Interviewer: The target is bacterial shikimate kinase: MNTVFITGFMGSGKTTVGRILSHLTGDVFVDLDEEIVRRSGMAIAQIFAMHGEEYFRQMESAILMELASKGGILALGGGAVIDAGSRKLIMKSGTVVYLRASAATLIGRLRDGSASRPLLASAVLDDFVPTMLRERSAVYEDAHLIIDTDSLTPRQVADLVINKMGRSIR

The starting binder is a nanobody, numbered sequentially along its chain: QVQLQESGGGLVQAGGSLRLSCAASGSDGVIEANGWYRQAPGKQREFVAISYLENIAYAGSVKGRFTISRDNAKNTVYLQMNSLEPEDTAVYYCNVTIARQSYWGQGTQVTVSA

Computed backbone of the complex, before any changes:
């Protein structure tokens, strides 16, 4: 019924889990970063390079505000919850689910992935991911549900989300 | 073929400032990610700052003193280094990602005298 927001650092599996949730529940799934790309006609890296962070954050916040009241399942970019206004909005608009993973797991997924994200050298990833997780953990943990994903498949993660939401919503 | 030109190093007194530049040429692509590393004599290379999409990470030892930035029109990355200390003496290397490929600069010396 209420919107399900999926948060987590890049590489946490938000899009994959969101699509599985959509399949299992029949709810519409939207990936906020994909929606930004669709509306702008530009890849995320190009948006940052050409227009800068402020422009991206304004677009991100505006689309999030539009979608937050529509129900369904919405995966947020890794930085979307840094903005306090956006955090307040999603916490009151539905259920916020943080997909938590260790730095080692995230590094492994990012190293192996060939998604739309730019690649970092392996040594750069080893420094970047732990640093960003330490800086962001308190913000991500401000969520209704926290799912530890290191030892779980995306389907197992989705099944846990449904189970915990049923208990929380009843 | 992408080439990186680092500049802006040199000798400076403690408490002073320097700005390092890293200009990319030889590609039509934009810089998608960038960072600065440094290596002091007898030590391992360590990260200084990394900028990736909307995220910037700084090493604890430089946070608040150093600022990474970019000039998109010039395909150039900068490291502004303020309140320099003798412990900041090192060869500084830029790293950039263009078209999903990672490139390293050859390094520029920064020396901070007491």
């Amino acid at each position: 019924m209420n919107t399900v927001f999926i948060t987590g650092f890049m590489g946490s599996g938000k899009t994959t889990v969101g699509r599985i949730l959509s399949h299992l529940t029949g709810d519409v799934f939207v990936d906020l970063d994909e929606e930004i790309v669709r509306r702008s006609g530009m890849a995320i890296a190009q948006i940052f390079a050409m227009h800068g962070e402020e422009y991206f954050r304004q677009m991100e916040s505006a689309i999030l505000m539009e979608l937050a009241s529509k129900g369904g399942i919405l995966a947020l970019g890794g930085g979307a919850v840094i903005d306090a206004g956006s955090r307040k909005l999603i916490m009151k608009s539905g259920t916020v689910v943080y997909l938590r993973a260790s730095a080692a797991t995230l590094i492994g997924r990012l190293r192996d992935g060939s998604a739309s994200r730019p690649l970092l050298a392996s040594a750069v990833l080893d420094d970047f991911v732990p640093t960003m997780l330490r800086e962001r953990s308190a913000v991500y943990e401000d969520a209704h549900l926290i799912i530890d994903t290191d030892s779980l498949t995306p389907r197992q993660v989705a099944d846990l989300v449904i189970n915990k939401m049923g208990r929380s919503i009843r | 073929q992408v080439q990186l030109q680092e500049s802006g190093g040199g000798l400076v007194q403690a408490g002073g400032s320097l700005r390092l530049s890293c200009a990319a040429s030889g590609s039509d692509g934009v810089i998608e990610a960038n960072g600065w590393y440094r290596q002091a004599p007898g030590k391992q290379r360590e990260f200084v700052a990394i900028s990736y999409l909307e995220n910037i990470a700084y090493a604890g030892s430089v946070k608040g003193r150093f600022t990474i930035s970019r000039d998109n029109a010039k395909n150039t990355v900068y490291l502004q280094m303020n309140s320099l200390e003798p412990e900041d003496t090192a060869v500084y290397y830029c790293n950039v990602t263009i078209a999903r490929q990672s490139y390293w600069g050859q390094g520029t010396q920064v020396t901070v005298s007491a």

Designer: Every structure and binding outcome here is computed rather than measured.

Interviewer: The first step makes Glu32→Ser, Glu54→Met and Asn55→Asp in the binder. What do the original residues touch?

Designer: Glu32 in CDR1 rests on the target's Pro118. In CDR2, Glu54 meets the target's Phe48, Arg57 and Gly79 backbone, while Asn55 lies on Phe128 and Met132 and hydrogen-bonds to Arg136. Computed binding goes up, making this design the reference. Ser32 keeps the proline contact, Met54 lies against the target's Phe48, Glu53 and Phe56, and Asp55 forms salt bridges with Arg57 and Arg136. Charge pairing plausibly helps, though no mutation is isolated.

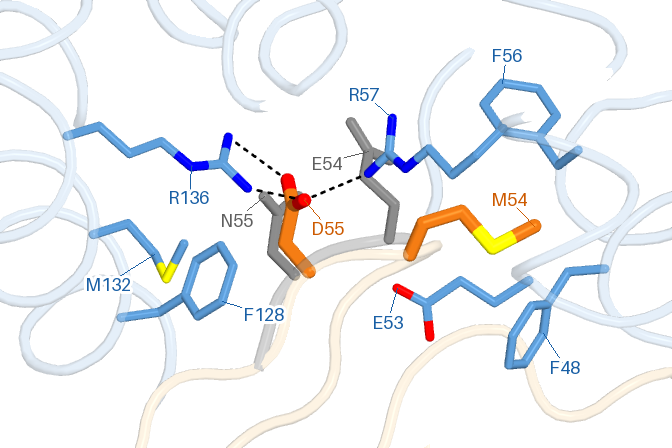
Glu54→Met and Asn55→Asp near target Phe48, Phe56, Arg57 and Arg136, with old side chains gray, new ones orange and target residues blue. Each close-up shows one of several predicted models, with close polar atoms joined by dashes; the text follows the consensus of the predictions, so the two can differ.

Interviewer: What about Met54→Trp, Ala57→Phe and Arg100→Ile?

Designer: Met54 has the contacts just described, and Ala57 in CDR2 sits on the target's Phe128, Thr131 and Met132. Arg100 in CDR3 touches target Leu119 and hydrogen-bonds to the Ala115 and Arg117 backbone. Computed binding goes down sharply. Both aromatics reach more target residues, but Ile100 loses the hydrogen bonds and some framework packing disappears. The added bulk may shift the binder.

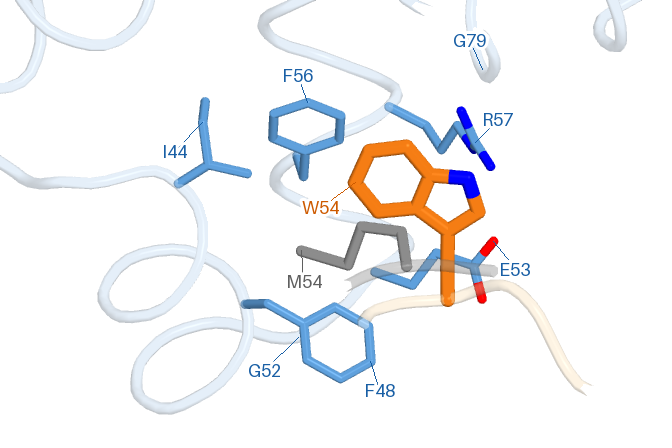
Met54→Trp beside target Phe48, Glu53, Phe56 and Arg57.

Interviewer: And Val30→Ile, Asn34→Arg and Met54→Arg?

Designer: In CDR1, Val30 grazes the target's Ala45 and Ala49, and Asn34 has no consistent partner. Met54 lies on target Phe48, Glu53 and Phe56. This comes out ahead in the prediction and becomes the reference. Ile30 packs against target Ala45 and Gln46, while Arg34 still lacks a partner. Arg54 keeps methionine's contacts, adding a salt bridge to target Glu60 and a hydrogen bond to the Gly79 backbone. Its long stem and charged tip seem suited to this mixed pocket. The binder's Ser32 and Tyr52 also now hydrogen-bond to the target's Leu119 backbone.

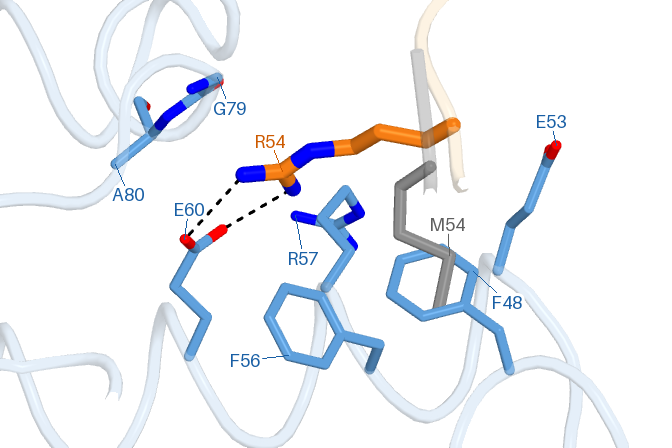
Met54→Arg among target Phe48, Phe56, Glu60 and Gly79.

Interviewer: How do Ser32→Tyr, Ile50→Leu and Asp55→Asn fare?

Designer: Ser32 holds the target's Leu119 backbone, Ile50 in CDR2 covers target Val124, Asp127 and Phe128, and Asp55 pairs with Arg136. The design falls far behind in the prediction. Tyr32 turns to target Ala45 and Pro118, and both hydrogen bonds to Leu119 go. Leu50 loses Asp127, and Asn55 reduces the salt bridge to a hydrogen bond. Any of these could contribute.

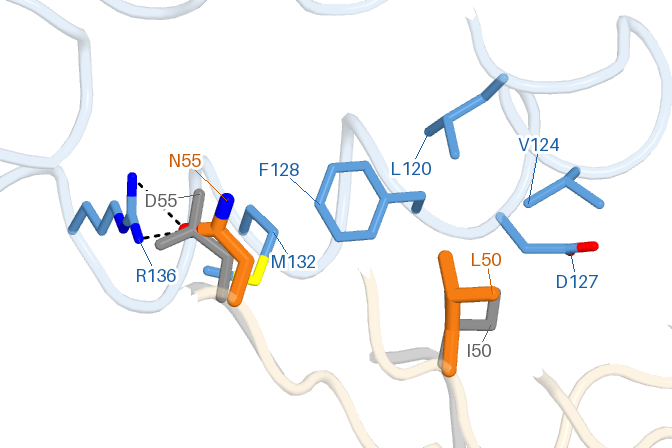
Asp55→Asn and Ile50→Leu against target Val124, Asp127, Phe128 and Arg136.

Interviewer: Suppose we take Ser32→Glu, Tyr52→Ala and Arg54→Met.

Designer: Ser32 bonds to the target's Leu119, and Arg54 to Glu60 and Gly79. Tyr52 in CDR2 spans target Met10, Pro118, Leu119, Leu120 and Phe128. Computed binding goes down. Glu32 only brushes Leu119, Ala52 keeps just Leu120 and Phe128, and Met54 cannot form the salt bridge, so the cost may be shared.

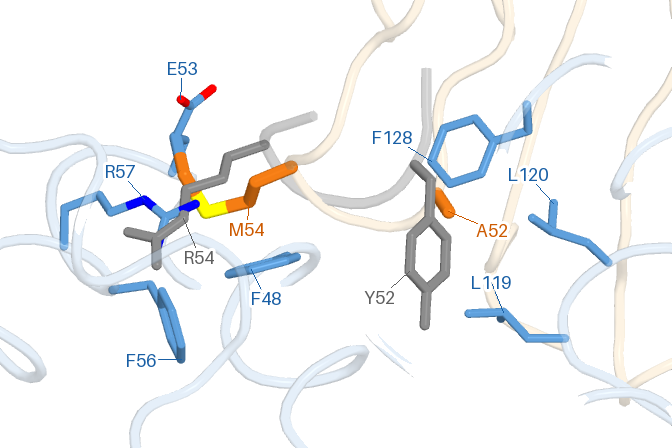
Arg54→Met and Tyr52→Ala near target Phe48, Phe56, Leu120 and Phe128.

Interviewer: What happens in CDR2 with Ile56→Phe, Ala57→Val and Tyr58→Phe?

Designer: Ile56 skims the target's Met132 and Glu135, Ala57 rests on Phe128, Thr131 and Met132, and Tyr58 grazes Thr131. This comes out behind in the prediction. Both phenylalanines stay peripheral, Val57 gains no partners, and the binder's Arg100 loses its hydrogen bonds to the target backbone. Position 57 may have little spare room.

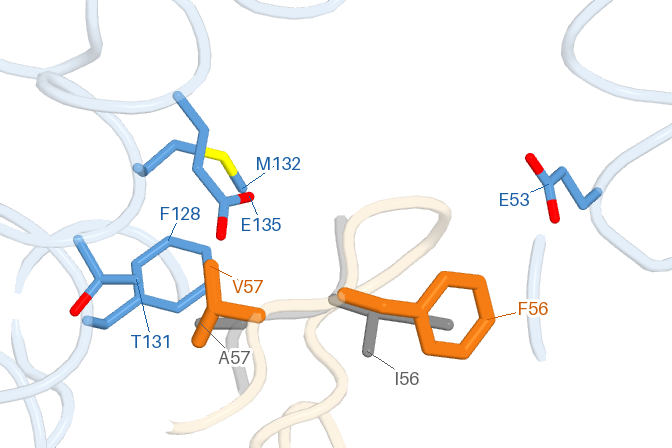
Ala57→Val and Ile56→Phe beside target Phe128, Thr131, Met132 and Glu135.

Interviewer: And Ser32→Thr, Ile50→Val and Tyr58→His?

Designer: Ser32 bonds to the target's Leu119, Ile50 covers Val124, Asp127 and Phe128, and Tyr58 lightly meets Thr131. Computed binding goes down. Thr32 preserves the hydrogen bond and His58 remains marginal, but Val50 reaches only Phe128. Thinner hydrophobic packing is one possible cause.

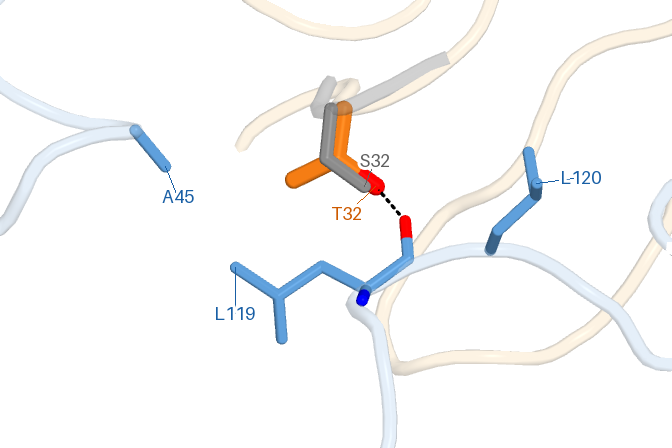
Ser32→Thr near target Ala45, Leu119 and Leu120.

Interviewer: What does Ile56→Val do alone?

Designer: Ile56 makes only glancing contact with the target's Met132 and Glu135. Computed binding is essentially unchanged, and the reference stays. Valine skims the same residues, suggesting that the extra carbon contributes little.

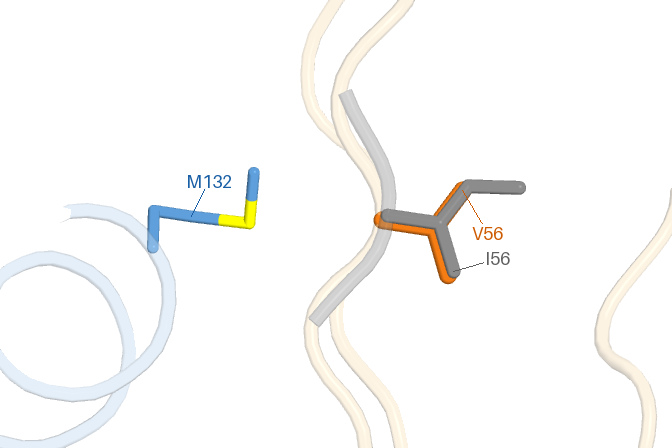
Ile56→Val beside target Met132.

Interviewer: And Tyr52→Asp alone?

Designer: Tyr52 lies among the target's Met10, Phe128 and the loop from Pro118 to Leu120, hydrogen-bonding to the Leu119 backbone. Computed binding goes down steeply. Asp52 retains only Leu120, and the binder's Arg54 loses its bridge to target Glu60. A short, charged side chain probably cannot fill this hydrophobic space.

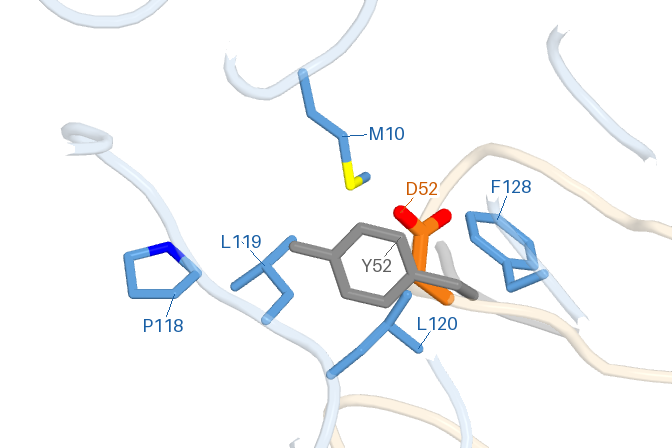
Tyr52→Asp among target Met10, Pro118, Leu119, Leu120 and Phe128.

Interviewer: What about Ser102→Leu in CDR3?

Designer: Ser102 just grazes the target's Ala121. The mutant comes out ahead in the prediction and is the new reference. Leu102 packs against target Ala121 and Val124, and the binder's framework Tyr37 regains packing on target Asp127. Leucine likely covers a nonpolar patch that serine leaves exposed.

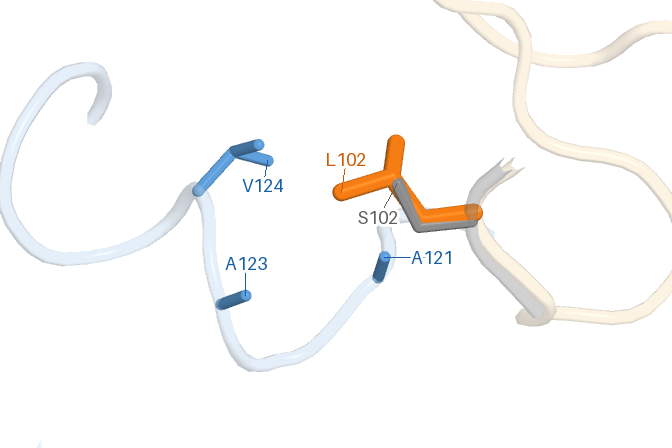
Ser102→Leu near target Ala121, Ala123 and Val124.

Interviewer: Then come Ser32→Trp, Ile56→Leu and Leu102→Val.

Designer: Ser32 holds the target's Leu119, Ile56 skims Met132 and Glu135, and Leu102 covers Ala121 and Val124. The result is far behind in the prediction. Trp32 moves to target Ala45 and Pro118, and neither it nor the binder's Tyr52 bonds to Leu119. Leu56 stays peripheral, and Val102 hardly reaches Ala121. Too much bulk at 32 and too little reach at 102 could both matter.

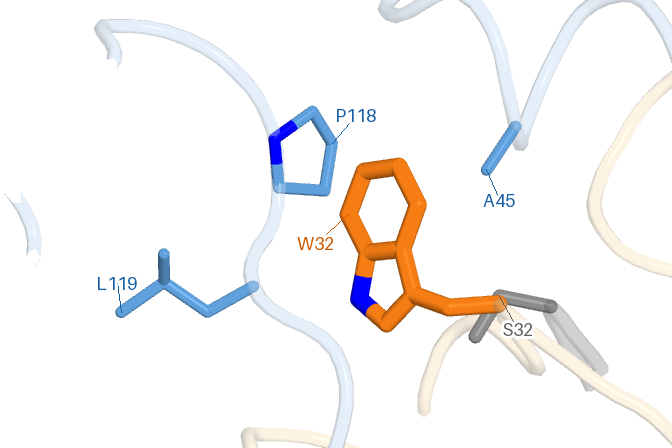
Ser32→Trp beside target Ala45, Pro118 and Leu119.

Interviewer: How about Arg54→His, Tyr58→Leu and Arg100→Asn?

Designer: Arg54 pairs with the target's Glu60, and Tyr58 grazes Thr131. Arg100 lies on target Arg117, despite their like charges, and on Leu119, while hydrogen-bonding to the Pro118 backbone. Computed binding goes down. His54 loses Glu60, Leu58 stays marginal, and Asn100 only brushes the loop. The replacements for both arginines may be too short.

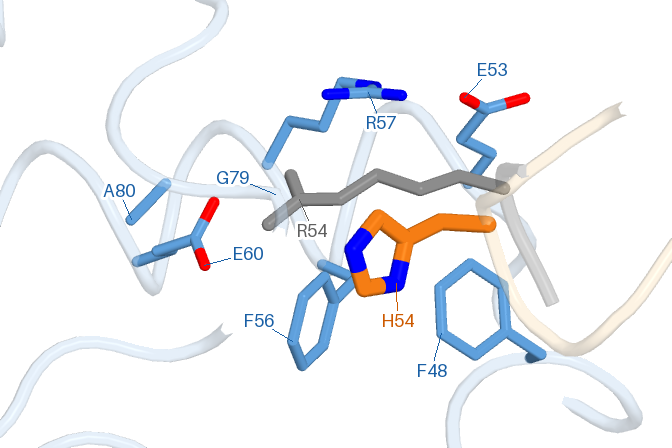
Arg54→His among target Phe48, Glu53, Arg57 and Glu60.

Interviewer: What follows from Ser32→Phe, Leu53→Val and Tyr58→Phe?

Designer: Ser32 bonds to the target's Leu119, Leu53 in CDR2 sits on Ile44, Ala45 and Phe48, and Tyr58 skims Thr131. Computed binding goes down a long way. Val53 and Phe58 keep their partners, but Phe32 leaves Leu119 for Ala45, where the binder's Ile30 loses contact. Every aromatic tried at 32 gives up the hydrogen bond, which suggests a tight site, although none is tested alone.

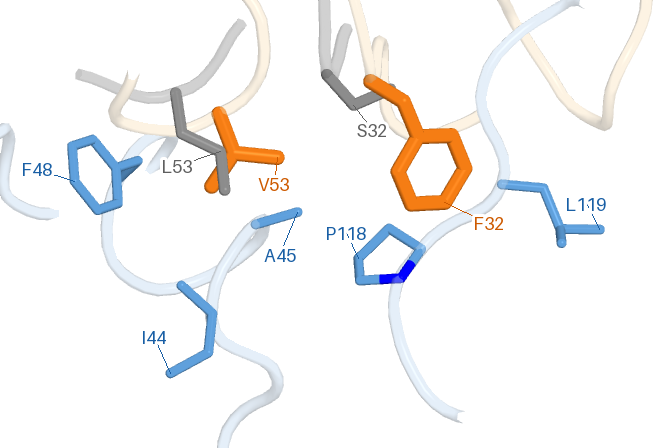
Leu53→Val and Ser32→Phe near target Ile44, Ala45, Phe48 and Leu119.

Interviewer: And Ile30→Val, Asp55→Tyr and Arg100→Gly?

Designer: Ile30 now rests on the target's Ala45 and Ala49, Asp55 pairs with Arg136, and Arg100 lies along Arg117 to Leu119. This lands far behind in the prediction. Val30 keeps Ala45, and Tyr55 reaches target Phe9, Met10 and Gly78 but forfeits the salt bridge. Gly100 all but leaves the interface. The new contacts apparently cannot offset the losses.

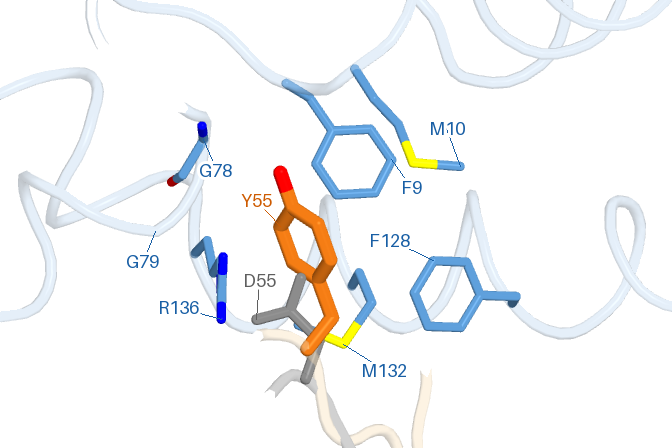
Asp55→Tyr among target Phe9, Met10, Gly78 and Arg136.

Interviewer: What does Arg54→Lys do by itself?

Designer: Arg54 touches the target's Phe48, Glu53, Phe56 and Gly79 and pairs with Glu60. Computed binding goes down. Lys54 bridges to both Glu60 and Asp33 of the target, yet loses Glu53 and Gly79. Positive charge alone seems insufficient, and arginine's broad, flat tip probably fills the pocket better.

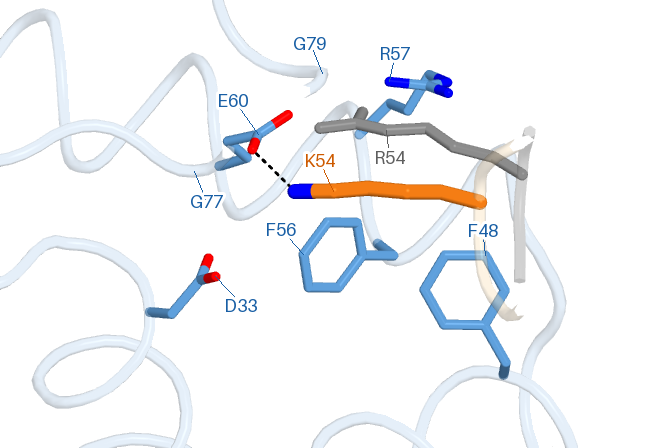
Arg54→Lys near target Asp33, Phe48, Phe56 and Glu60.

Interviewer: And Ile50→Tyr, Ile56→Met and Thr97→Val?

Designer: Ile50 covers the target's Val124, Asp127 and Phe128, Ile56 skims Met132 and Glu135, and Thr97 in CDR3 rests on Leu120 and Ala121. The design comes out far behind in the prediction. Tyr50 loses Asp127, Met56 stays peripheral, and Val97 only grazes Pro118. The binder's Ser32 also releases target Leu119, so the fit against that loop may be disturbed.

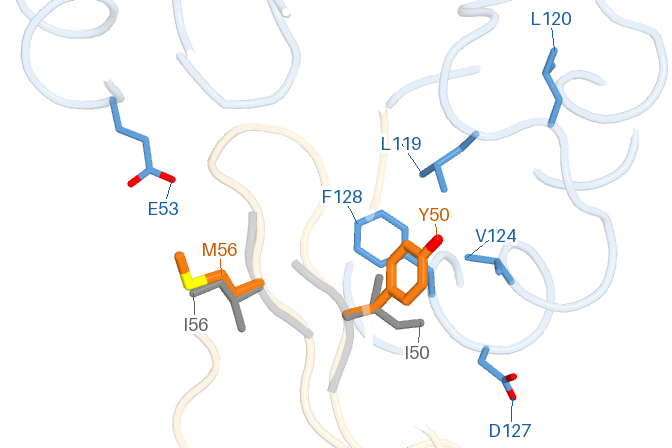
Ile50→Tyr and Ile56→Met with target Leu120, Val124, Asp127 and Phe128.

Interviewer: Which design is best overall?

Designer: The reference from the Ser102→Leu step, which is far ahead of the start in the prediction and has a confidently modelled interface. It carries Val30→Ile, Glu32→Ser, Asn34→Arg, Glu54→Arg, Asn55→Asp and Ser102→Leu: QVQLQESGGGLVQAGGSLRLSCAASGSDGIISARGWYRQAPGKQREFVAISYLRDIAYAGSVKGRFTISRDNAKNTVYLQMNSLEPEDTAVYYCNVTIARQLYWGQGTQVTVSA

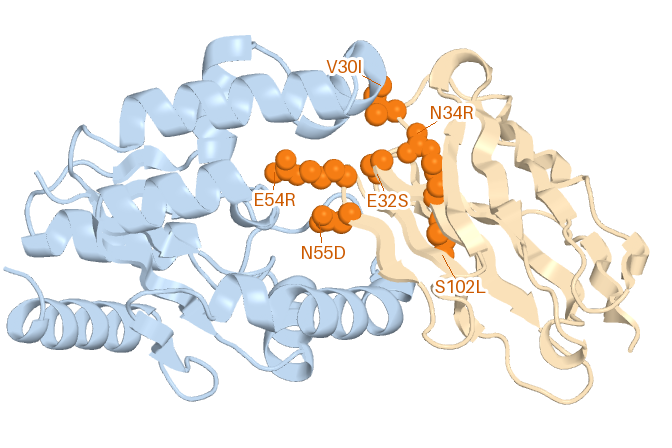
The final complex, with the target pale blue, the binder pale orange and side chains that differ from the start as orange spheres.

Interviewer: What does this target want from a binder?

Designer: Single mutations give the clearest evidence. The predictions favor tyrosine at binder position 52, between the target's Leu119 loop, Met10 and Phe128. They favor arginine at 54, packing on target Phe48 and Phe56 while pairing with Glu60, and leucine at 102, covering target Ala121 and Val124. Position 56 accepts isoleucine or valine.

The combined steps suggest, less firmly, a small serine at 32 to bond with the target's Leu119 backbone, aspartate at 55 opposite target Arg136, and isoleucine at 50 and alanine at 57 against target Phe128. They also support keeping the binder's Ile30 on target Ala45, and its Thr97 and Arg100 along the Leu119 loop.

The predictions argue against aromatics at 32, a short or acidic residue at 52, lysine in place of Arg54, and trading a salt bridge for bulk. Here, touching more target residues does not by itself raise computed binding.